User: The target is a Tat pathway signal sequence domain protein from Roseovarius, possibly just one domain of it.

Target sequence: MTASCGLRPCLVAAFFGAMTPALAEERTAPALALTLNSTETTEAGGCRLTFVLQNDLAAALERLVAEAVLFDAAGRVASLTLFDFGALPEGRPRVRQFDLAGQGCDGIGAVLINGIGTCDGAGIAPGACLAALRLASETHIEVTG

Starting binder: DLALEYLERAKALIAAIPPRNVPPNTATPAFVVEHRLERFLERAERGEASDEDQEEFLRDQLELIEQQPEKIRMTAKRRERILDLFERVREVFQ

A model of the two together, with the target as the first chain:
């Protein structure tokens, strides 16, 4: 298109930025989205985490298991735990809930997905879940990996 | 043999933890210990784990248990299963 081209017009004109313009806004890479959607203090004084998972790996997962490090509100490591998300059909969101004992939700500062312990499915390579993992949180508790 | 030492220390620590009621959907480090043991045994039984892998695995399990014993909440049935899994790790590498 323009003289900066072999350069793309979106790189030259007053506006273009991604590795390609109208094209660059399309994302086709496989993804496994894990969103901490909400938290709730339980009657026992713990914290219930509600995750929403979206499996866009082009194949069903028969089981997804993550190990997670919990940080307290001061940013110190509080514990290591496990989230067994179970089976995740392709393309359909699933909701999974876990109760954390020992502190209410305000006592948790962050969750680190420390590793993927299980990534099972037909046609799923062992490292595919970790490589495709996309983390988000709709709560005060940051989720990173 | 460091691997045997780590194994016996891990088993002793697990055996010393009093069993407790564990409400449904409760996340506990006991599930991490059990899951890691199950996955390691699967690898080892396929011949995919070296002696160095066994030593490193057992060291890591011992460290996990030592750093948070008060947070390892488990039923008596789960404790017995974890102890059995540790013994099966030993048997694979005899």
């Amino acid at each position: 298109m323009t003289a900066s081209c072999g350069l793309r017009p979106c790189l030259v004109a007053a506006f273009f930025g991604a590795m390609t313009p109208a094209l660059a806004e399309e994302r086709t890479a496989p993804a496994l989205a894990l969103t901490l959607n909400s938290t709730e203090t339980t009657e026992a004084g713990g914290c219930r985490l509600t995750f929403v998972l979206q499996n866009d790996l082009a194949a069903a997962l028969e089981r997804l298991v993550a190990e997670a490090v919990l940080f307290d509100a001061a940013g110190r490591v509080a514990s290591l735990t496990l989230f067994d998300f179970g089976a995740l059909p392709e393309g359909r969101p699933r909701v999974r809930q876990f109760d954390l004992a020992g502190q209410g939700c305000d006592g948790i500062g962050a969750v680190l997905i420390n590793g993927i312990g299980t990534c099972d499915g037909a046609g799923i390579a062992p490292g595919a879940c970790l490589a495709a993992l996309r983390l988000a949180s709709e709560t005060h508790i940051e989720v990173t990996g | 043999d460091l691997a045997l030492e780590y194994l016996e220390r891990a088993k002793a620590l697990i055996a010393a933890i009093p069993p407790r009621n564990v409400p449904p959907n409760t996340a506990t480090p006991a599930f991490v210990v059990e899951h890691r043991l199950e996955r390691f045994l699967e690898r080892a039984e396929r011949g995919e784990a070296s002696d160095e892998d066994q030593e490193e695995f057992l060291r890591d399990q011992l460290e996990l248990i030592e750093q948070q014993p008060e947070k390892i909440r488990m039923t008596a049935k789960r404790r017995e299963r974890i102890l059995d899994l540790f013994e099966r790790v030993r048997e694979v590498f005899q």

All structures and binding outcomes here are predictions from modelled complexes, not measurements.

With the starting binder as the reference, what does p.His35Tyr do?

Advisor: The modelled interface deteriorates, so the reference stays. His35, in the binder's second helix, rests against target Val65, Leu82 and Gly117 and hydrogen-bonds to Thr118. The larger tyrosine may fit this spot less well, but the variant's placement is too uncertain to say which contacts survive.

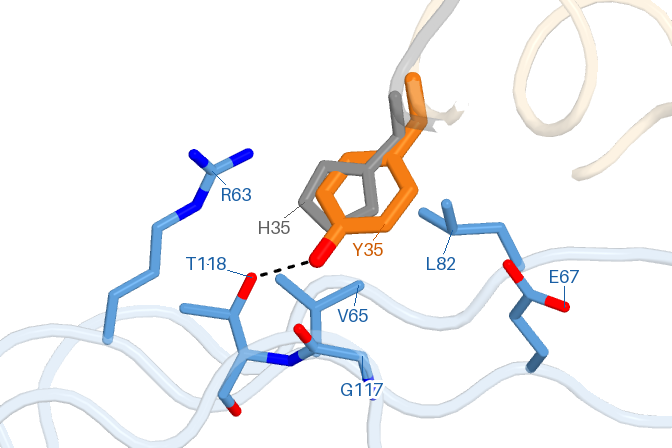
Close-up of p.His35Tyr near target Val65, Leu82, Gly117 and Thr118, with the old side chain gray, the new one orange and target residues blue. Dashes in these pictures mark polar contacts in a single prediction; the discussion ignores those that don't recur across predictions.

User: What about p.Arg39Tyr, one turn along that helix?

Advisor: It is computed to be strongly unfavorable and is dropped. Binder Arg39 only grazes target Gly117, Thr118 and Asp120, and the tyrosine variant has no reliable binding position. Losing a flexible, positive side chain near the acidic Asp120 could matter, although such light contacts hardly explain so large an effect.

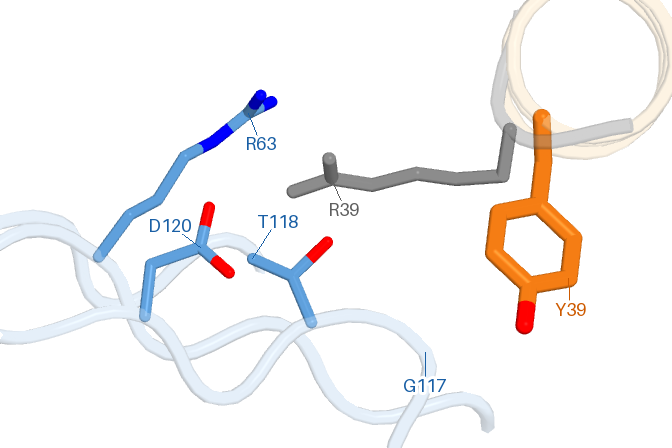
The p.Arg39Tyr variant laid onto the reference pose, near target Gly117, Thr118 and Asp120.

User: How does p.Thr28Ser fare, in the loop before the second helix?

Advisor: The modelled interface improves, and this variant becomes the reference. Binder Thr28 brushes target Thr81, while serine brushes Ser79 and Leu80 as well. Meanwhile, binder Asn25 loses its backbone hydrogen bond with target Asp99. These contacts offer no clear explanation, though removing threonine's branch may let the loop settle differently.

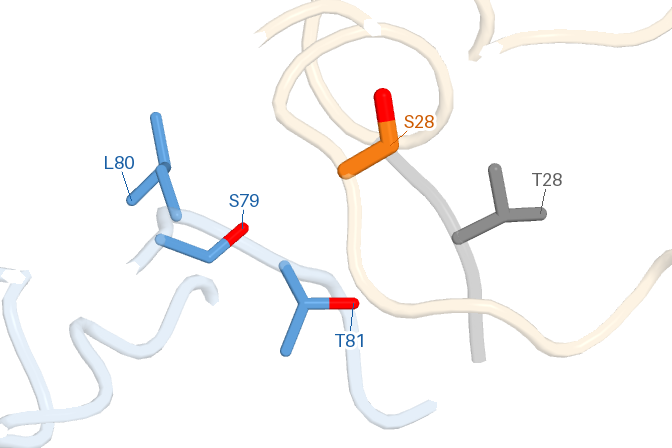
Close-up of p.Thr28Ser beside target Ser79, Leu80 and Thr81.

User: What happens with p.His35Tyr now that the binder has Ser28?

Advisor: The mutation is again computed to be unfavorable and is not kept. Tyrosine retains histidine's contacts and adds hydrogen bonds to the backbone of target Gly117 and Thr118, and binder Asn25 regains its bond with target Asp99. However, binder Arg39 loses the salt bridge it makes with target Asp120 in this reference. The larger ring may gain its bonds at a neighbor's expense.

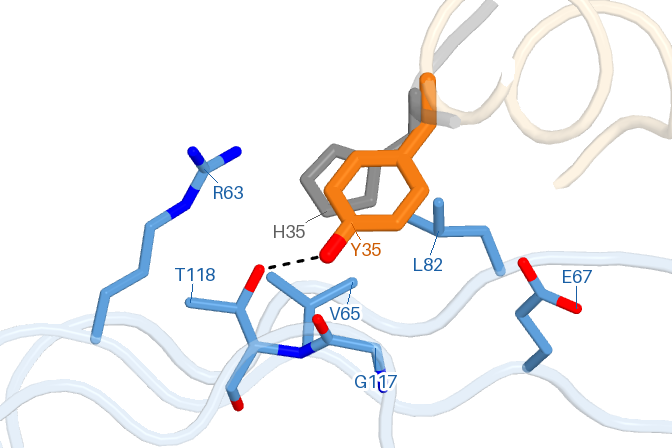
Close-up of p.His35Tyr in the Ser28 binder, with target Val65, Leu82, Gly117 and Thr118.

User: And p.Ala27Thr, back in the loop?

Advisor: The modelled interface improves greatly, making this the new reference. Binder Ala27 touches target Thr81 and bonds through its backbone to Ser79. Threonine hydrogen-bonds to Thr81 and the backbone of Leu82, nestles against Thr81 and Phe83, and pairs backbone to backbone with Asp99. Binder Asn25 also recovers its bond with Asp99, though binder Leu64 loses contact with target Leu80. Threonine's hydroxyl and methyl groups probably suit a site offering both polar partners and a nonpolar surface.

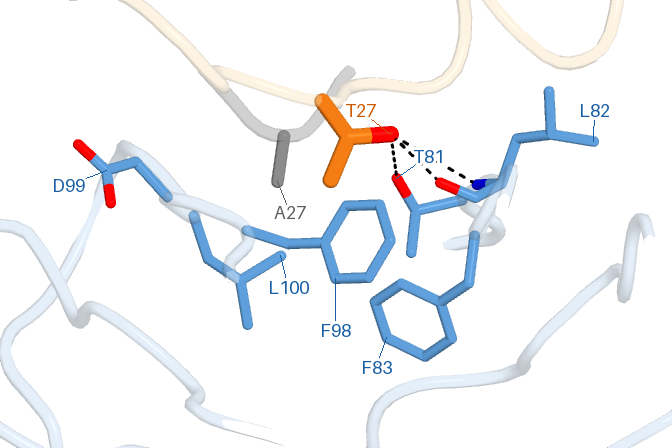
Close-up of p.Ala27Thr with the old binder laid onto the new pose, showing target Thr81, Leu82, Phe83 and Asp99.

User: What is predicted for p.Arg36Lys in the second helix?

Advisor: The modelled interface deteriorates sharply, and the binder keeps Arg36. Both arginine and lysine form a salt bridge with target Glu67, so the contacts alone do not account for the result. Arginine's broad, flat charged group may meet the carboxylate with better geometry than lysine's single amine.

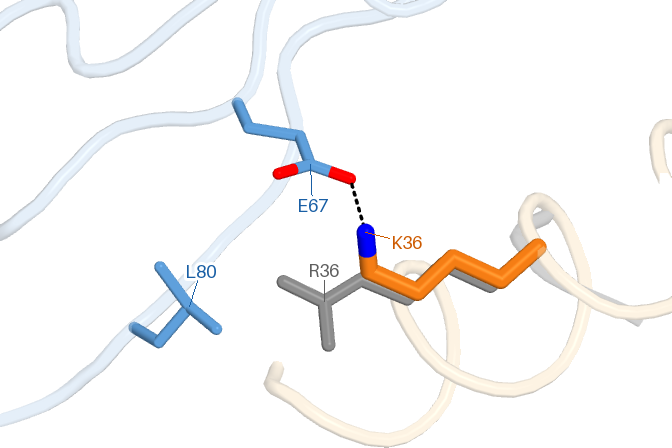
Close-up of p.Arg36Lys with target Glu67 and Leu80.

User: How about p.Gln68Thr, in the third helix?

Advisor: It is computed to be about neutral, so the reference stands. Binder Gln68 only skims target Ser79 and Leu80 here, and the shorter threonine makes no lasting contact. Binder Thr27 picks up target Phe98, without a net benefit. The glutamine seems to contribute little.

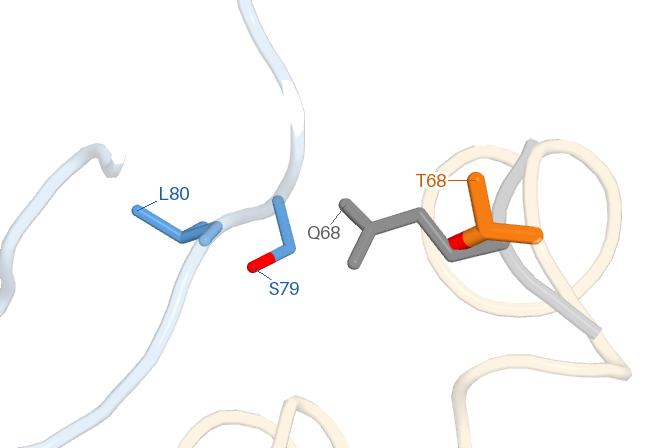
Close-up of p.Gln68Thr near target Ser79 and Leu80.

User: What does p.Thr27Asn do?

Advisor: This mutation is computed to be highly unfavorable and is discarded. Asparagine preserves the hydrogen bonds to target Thr81, Leu82 and Asp99, but leans against Phe98 and Leu100 instead of Thr81 and Phe83. Backbone bonds also disappear from binder Asn25 to target Asp99 and from binder Ser28 to target Thr81. Hydrogen bonding at position 27 appears insufficient without a shape that keeps the surrounding loop seated.

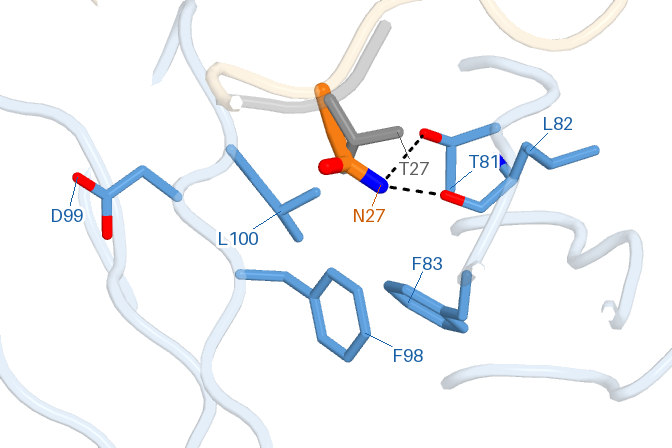
Close-up of p.Thr27Asn among target Thr81, Leu82, Phe83, Phe98, Asp99 and Leu100.

User: And p.Thr27Leu?

Advisor: The modelled interface deteriorates, though less severely than with asparagine, and Thr27 stays. Leucine lies against target Thr81, Phe83, Phe98, Asp99 and Leu100 and keeps the backbone pairing with Asp99, while binder Leu64 returns to target Leu80. Its side chain cannot make threonine's hydrogen bonds to Thr81 and Leu82. Together, these variants suggest the site rewards snug packing and polar bonding from the same residue.

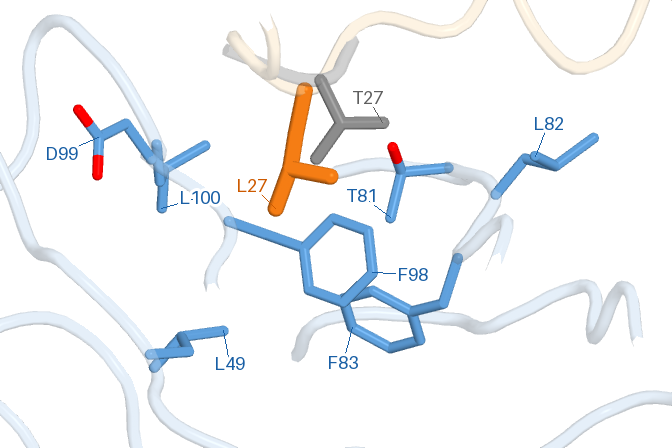
Close-up of p.Thr27Leu among target Thr81, Phe83, Phe98, Asp99 and Leu100.

User: What comes of p.Arg39His?

Advisor: It is computed to be unfavorable, leaving the reference as it is. Binder Arg39 forms a salt bridge with target Asp120, whereas histidine has no persistent partner. Binder Leu64 gains contact with target Leu80, but that does not compensate. Like tyrosine, histidine probably lacks the flexible reach and dependable positive charge that suit Asp120.

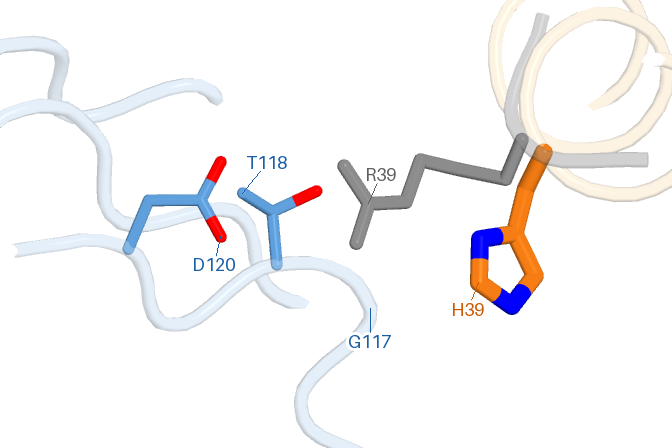
Close-up of p.Arg39His near target Gly117, Thr118 and Asp120.

User: How does p.Val32Ile turn out, also in the second helix?

Advisor: The modelled interface deteriorates markedly, so the binder retains Val32. Valine and isoleucine both sit against the target strand carrying Leu80, Thr81 and Leu82, and the unchanged partners leave the result unexplained. One possibility is that valine already fills the space, so even an extra methylene group crowds it.

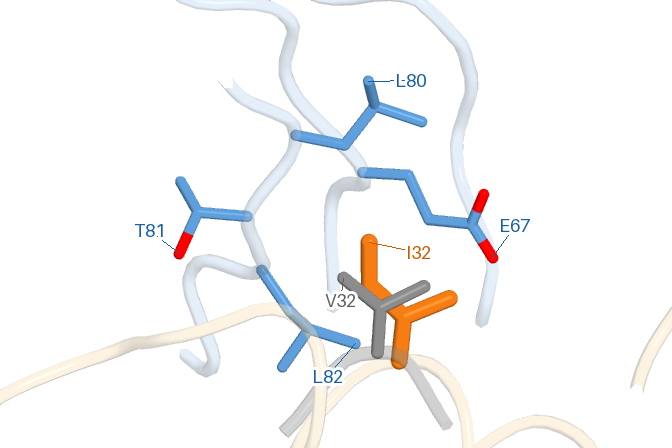
Close-up of p.Val32Ile with target Glu67, Leu80, Thr81 and Leu82.

User: What about p.Arg73Glu, in the loop after the third helix?

Advisor: The modelled interface is essentially unchanged, and the mutation is not adopted. Binder Arg73 rests on target Ala101, which glutamate only brushes. Alanine has no charge to pair with, which may be why this position tolerates a charge reversal.

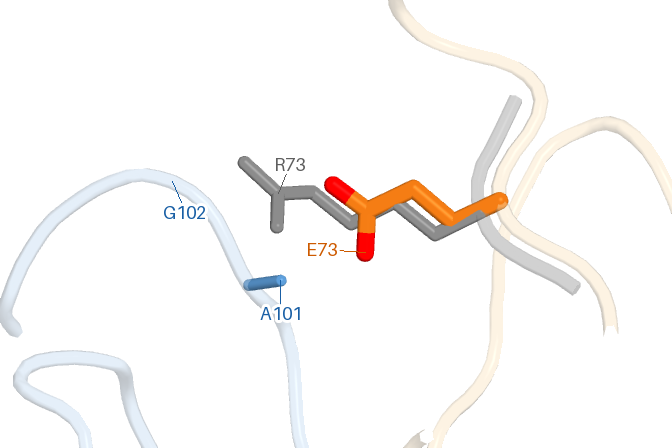
Close-up of p.Arg73Glu near target Ala101 and Gly102.

User: And p.Pro29Gln, at the start of the second helix?

Advisor: This is computed to be roughly neutral, so the binder keeps Pro29. Proline and glutamine each make only glancing contact with target Leu80 and Thr81. Neither proline's rigid ring nor glutamine's polar amide appears to offer an advantage here.

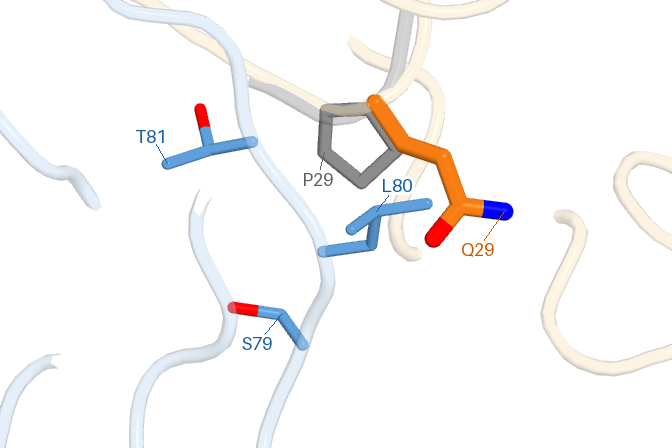
Close-up of p.Pro29Gln beside target Ser79, Leu80 and Thr81.

User: What is the effect of p.Ser28Asn?

Advisor: It is computed to be favorable, and the variant takes over as the reference. Serine and asparagine both hydrogen-bond to target Thr81 through the binder's backbone. The gains lie elsewhere, as binder Thr27 now meets target Phe98 and binder Leu64 meets target Leu80. Each of those contacts has also appeared without a benefit, so the cause is uncertain. Asparagine often stabilizes turns and helix starts, and may help shape this loop.

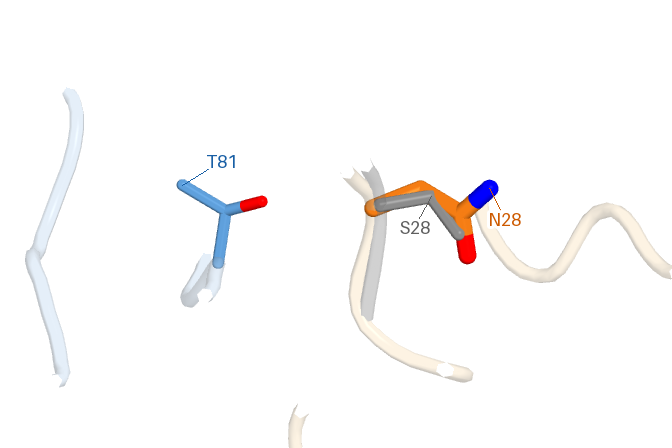
Close-up of p.Ser28Asn with target Thr81.

User: How does p.Lys71Asn compare, in the third helix?

Advisor: The modelled interface holds about level, and the reference is retained. Binder Lys71 lies against target Ser79, while asparagine instead hydrogen-bonds to the backbone of Ala78. This looks like an even trade between modest contacts.

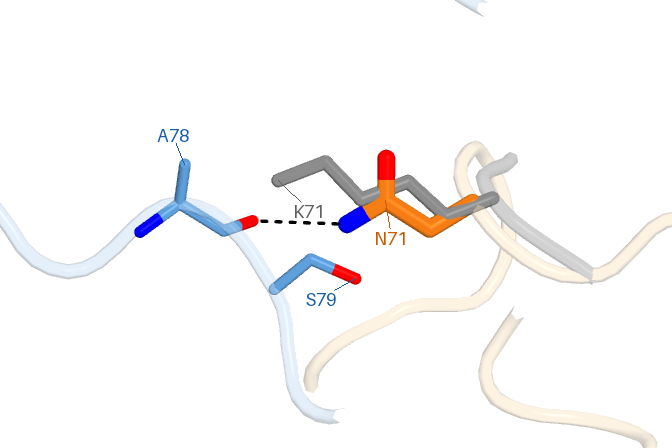
Close-up of p.Lys71Asn near target Ala78 and Ser79.

User: What happens with p.Thr27Asp?

Advisor: The modelled interface deteriorates badly, and the mutation is set aside. Binder Thr27 hydrogen-bonds to target Thr81, Leu82 and Asp99 and fits against Phe83 and Phe98. The aspartate variant cannot be placed reliably, so its contacts are unknown. A negative charge is probably costly beside those aromatic rings and the acidic Asp99, and aspartate, like asparagine, lacks threonine's methyl group.

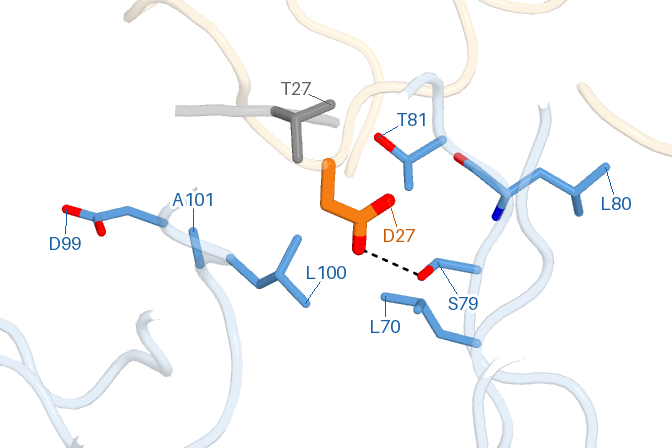
Close-up of p.Thr27Asp near target Thr81, Asp99 and Leu100.

User: And p.His35Tyr with Thr27 and Asn28 in the binder?

Advisor: Once more it is computed to be unfavorable, so His35 stays. Tyrosine keeps histidine's partners and adds hydrogen bonds to the backbone of target Gly117 and Thr118. Binder Arg39 bonds to the Gly117 backbone but gives up its salt bridge with Asp120, and binder Val32 loses contact with target Glu67. The repeated loss of that bridge suggests tyrosine disturbs the helix's fit.

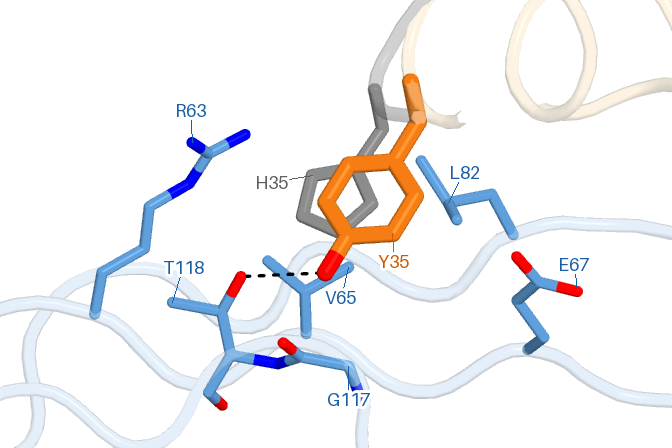
Close-up of p.His35Tyr in the Thr27/Asn28 binder, with target Val65, Glu67, Leu82, Gly117 and Thr118.

User: What does p.His35Met do?

Advisor: The modelled interface deteriorates steeply, and the reference is kept. No dependable binding position emerges for this variant. Methionine could in principle cover target Val65 and Leu82, but is poorly suited to replacing histidine's hydrogen bond to Thr118. Taken with tyrosine, this suggests the site prefers a compact, polar ring.

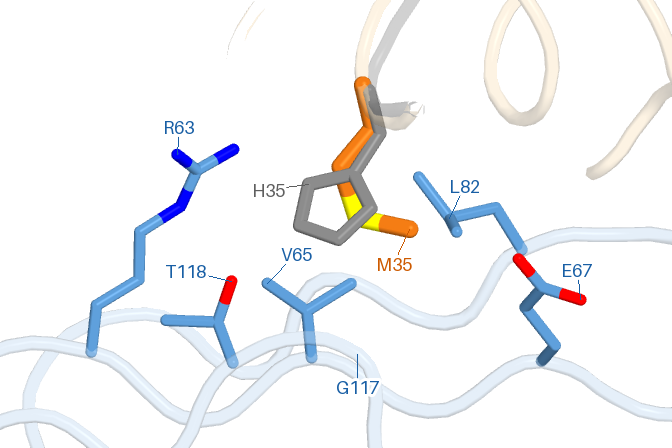
The p.His35Met variant laid onto the reference pose, near target Val65, Leu82, Gly117 and Thr118.

User: Which design is best overall?

Advisor: The best carries p.Ala27Thr/p.Thr28Asn, with position 28 reached by way of serine. Its modelled interface is greatly improved over the start and is predicted with confidence.

Final binder: DLALEYLERAKALIAAIPPRNVPPNTTNPAFVVEHRLERFLERAERGEASDEDQEEFLRDQLELIEQQPEKIRMTAKRRERILDLFERVREVFQ

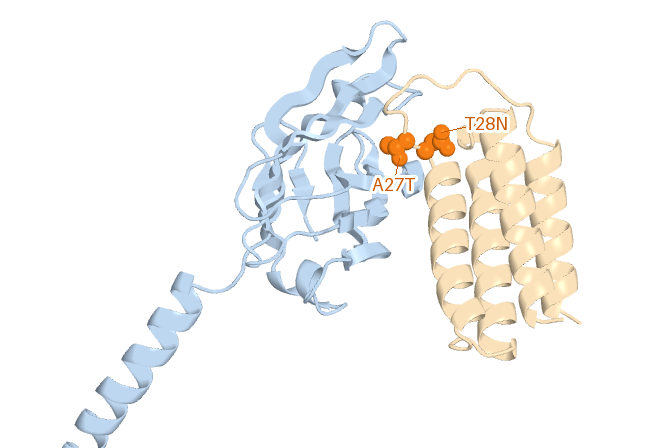
The whole final complex, with the target pale blue, the binder pale orange and the side chains that differ from the start as orange spheres.

User: What does this target want from a binder?

Advisor: The predictions favor a loop and a helix fitted closely to the target's strands. In the binder's loop, the backbones of Asn25 and Thr27 pair with target Asp99. Position 27 does best with threonine, which bonds to target Thr81 and Leu82 while contacting Phe83 and Phe98. Alanine, leucine, asparagine and aspartate all fall short. At position 28, asparagine is favored over serine, and serine over threonine.

On the binder's second helix, the predictions favor a small, nonpolar valine at 32 against target Leu80, Thr81 and Leu82, and histidine at 35 for Val65, Leu82, Gly117 and Thr118. Binder Phe31 also covers target Leu82, though it is untested. Arginines at 36 and 39 pair with target Glu67 and Asp120. Binder positions 29, 68, 71 and 73 each tolerate the substitution tried.

The predictions argue against extra bulk at 32, tyrosine or methionine at 35, lysine at 36 and aromatic rings at 39. At these positions, keeping the same charge or adding hydrogen bonds is no guarantee of better predicted binding, and exact shape appears to matter too.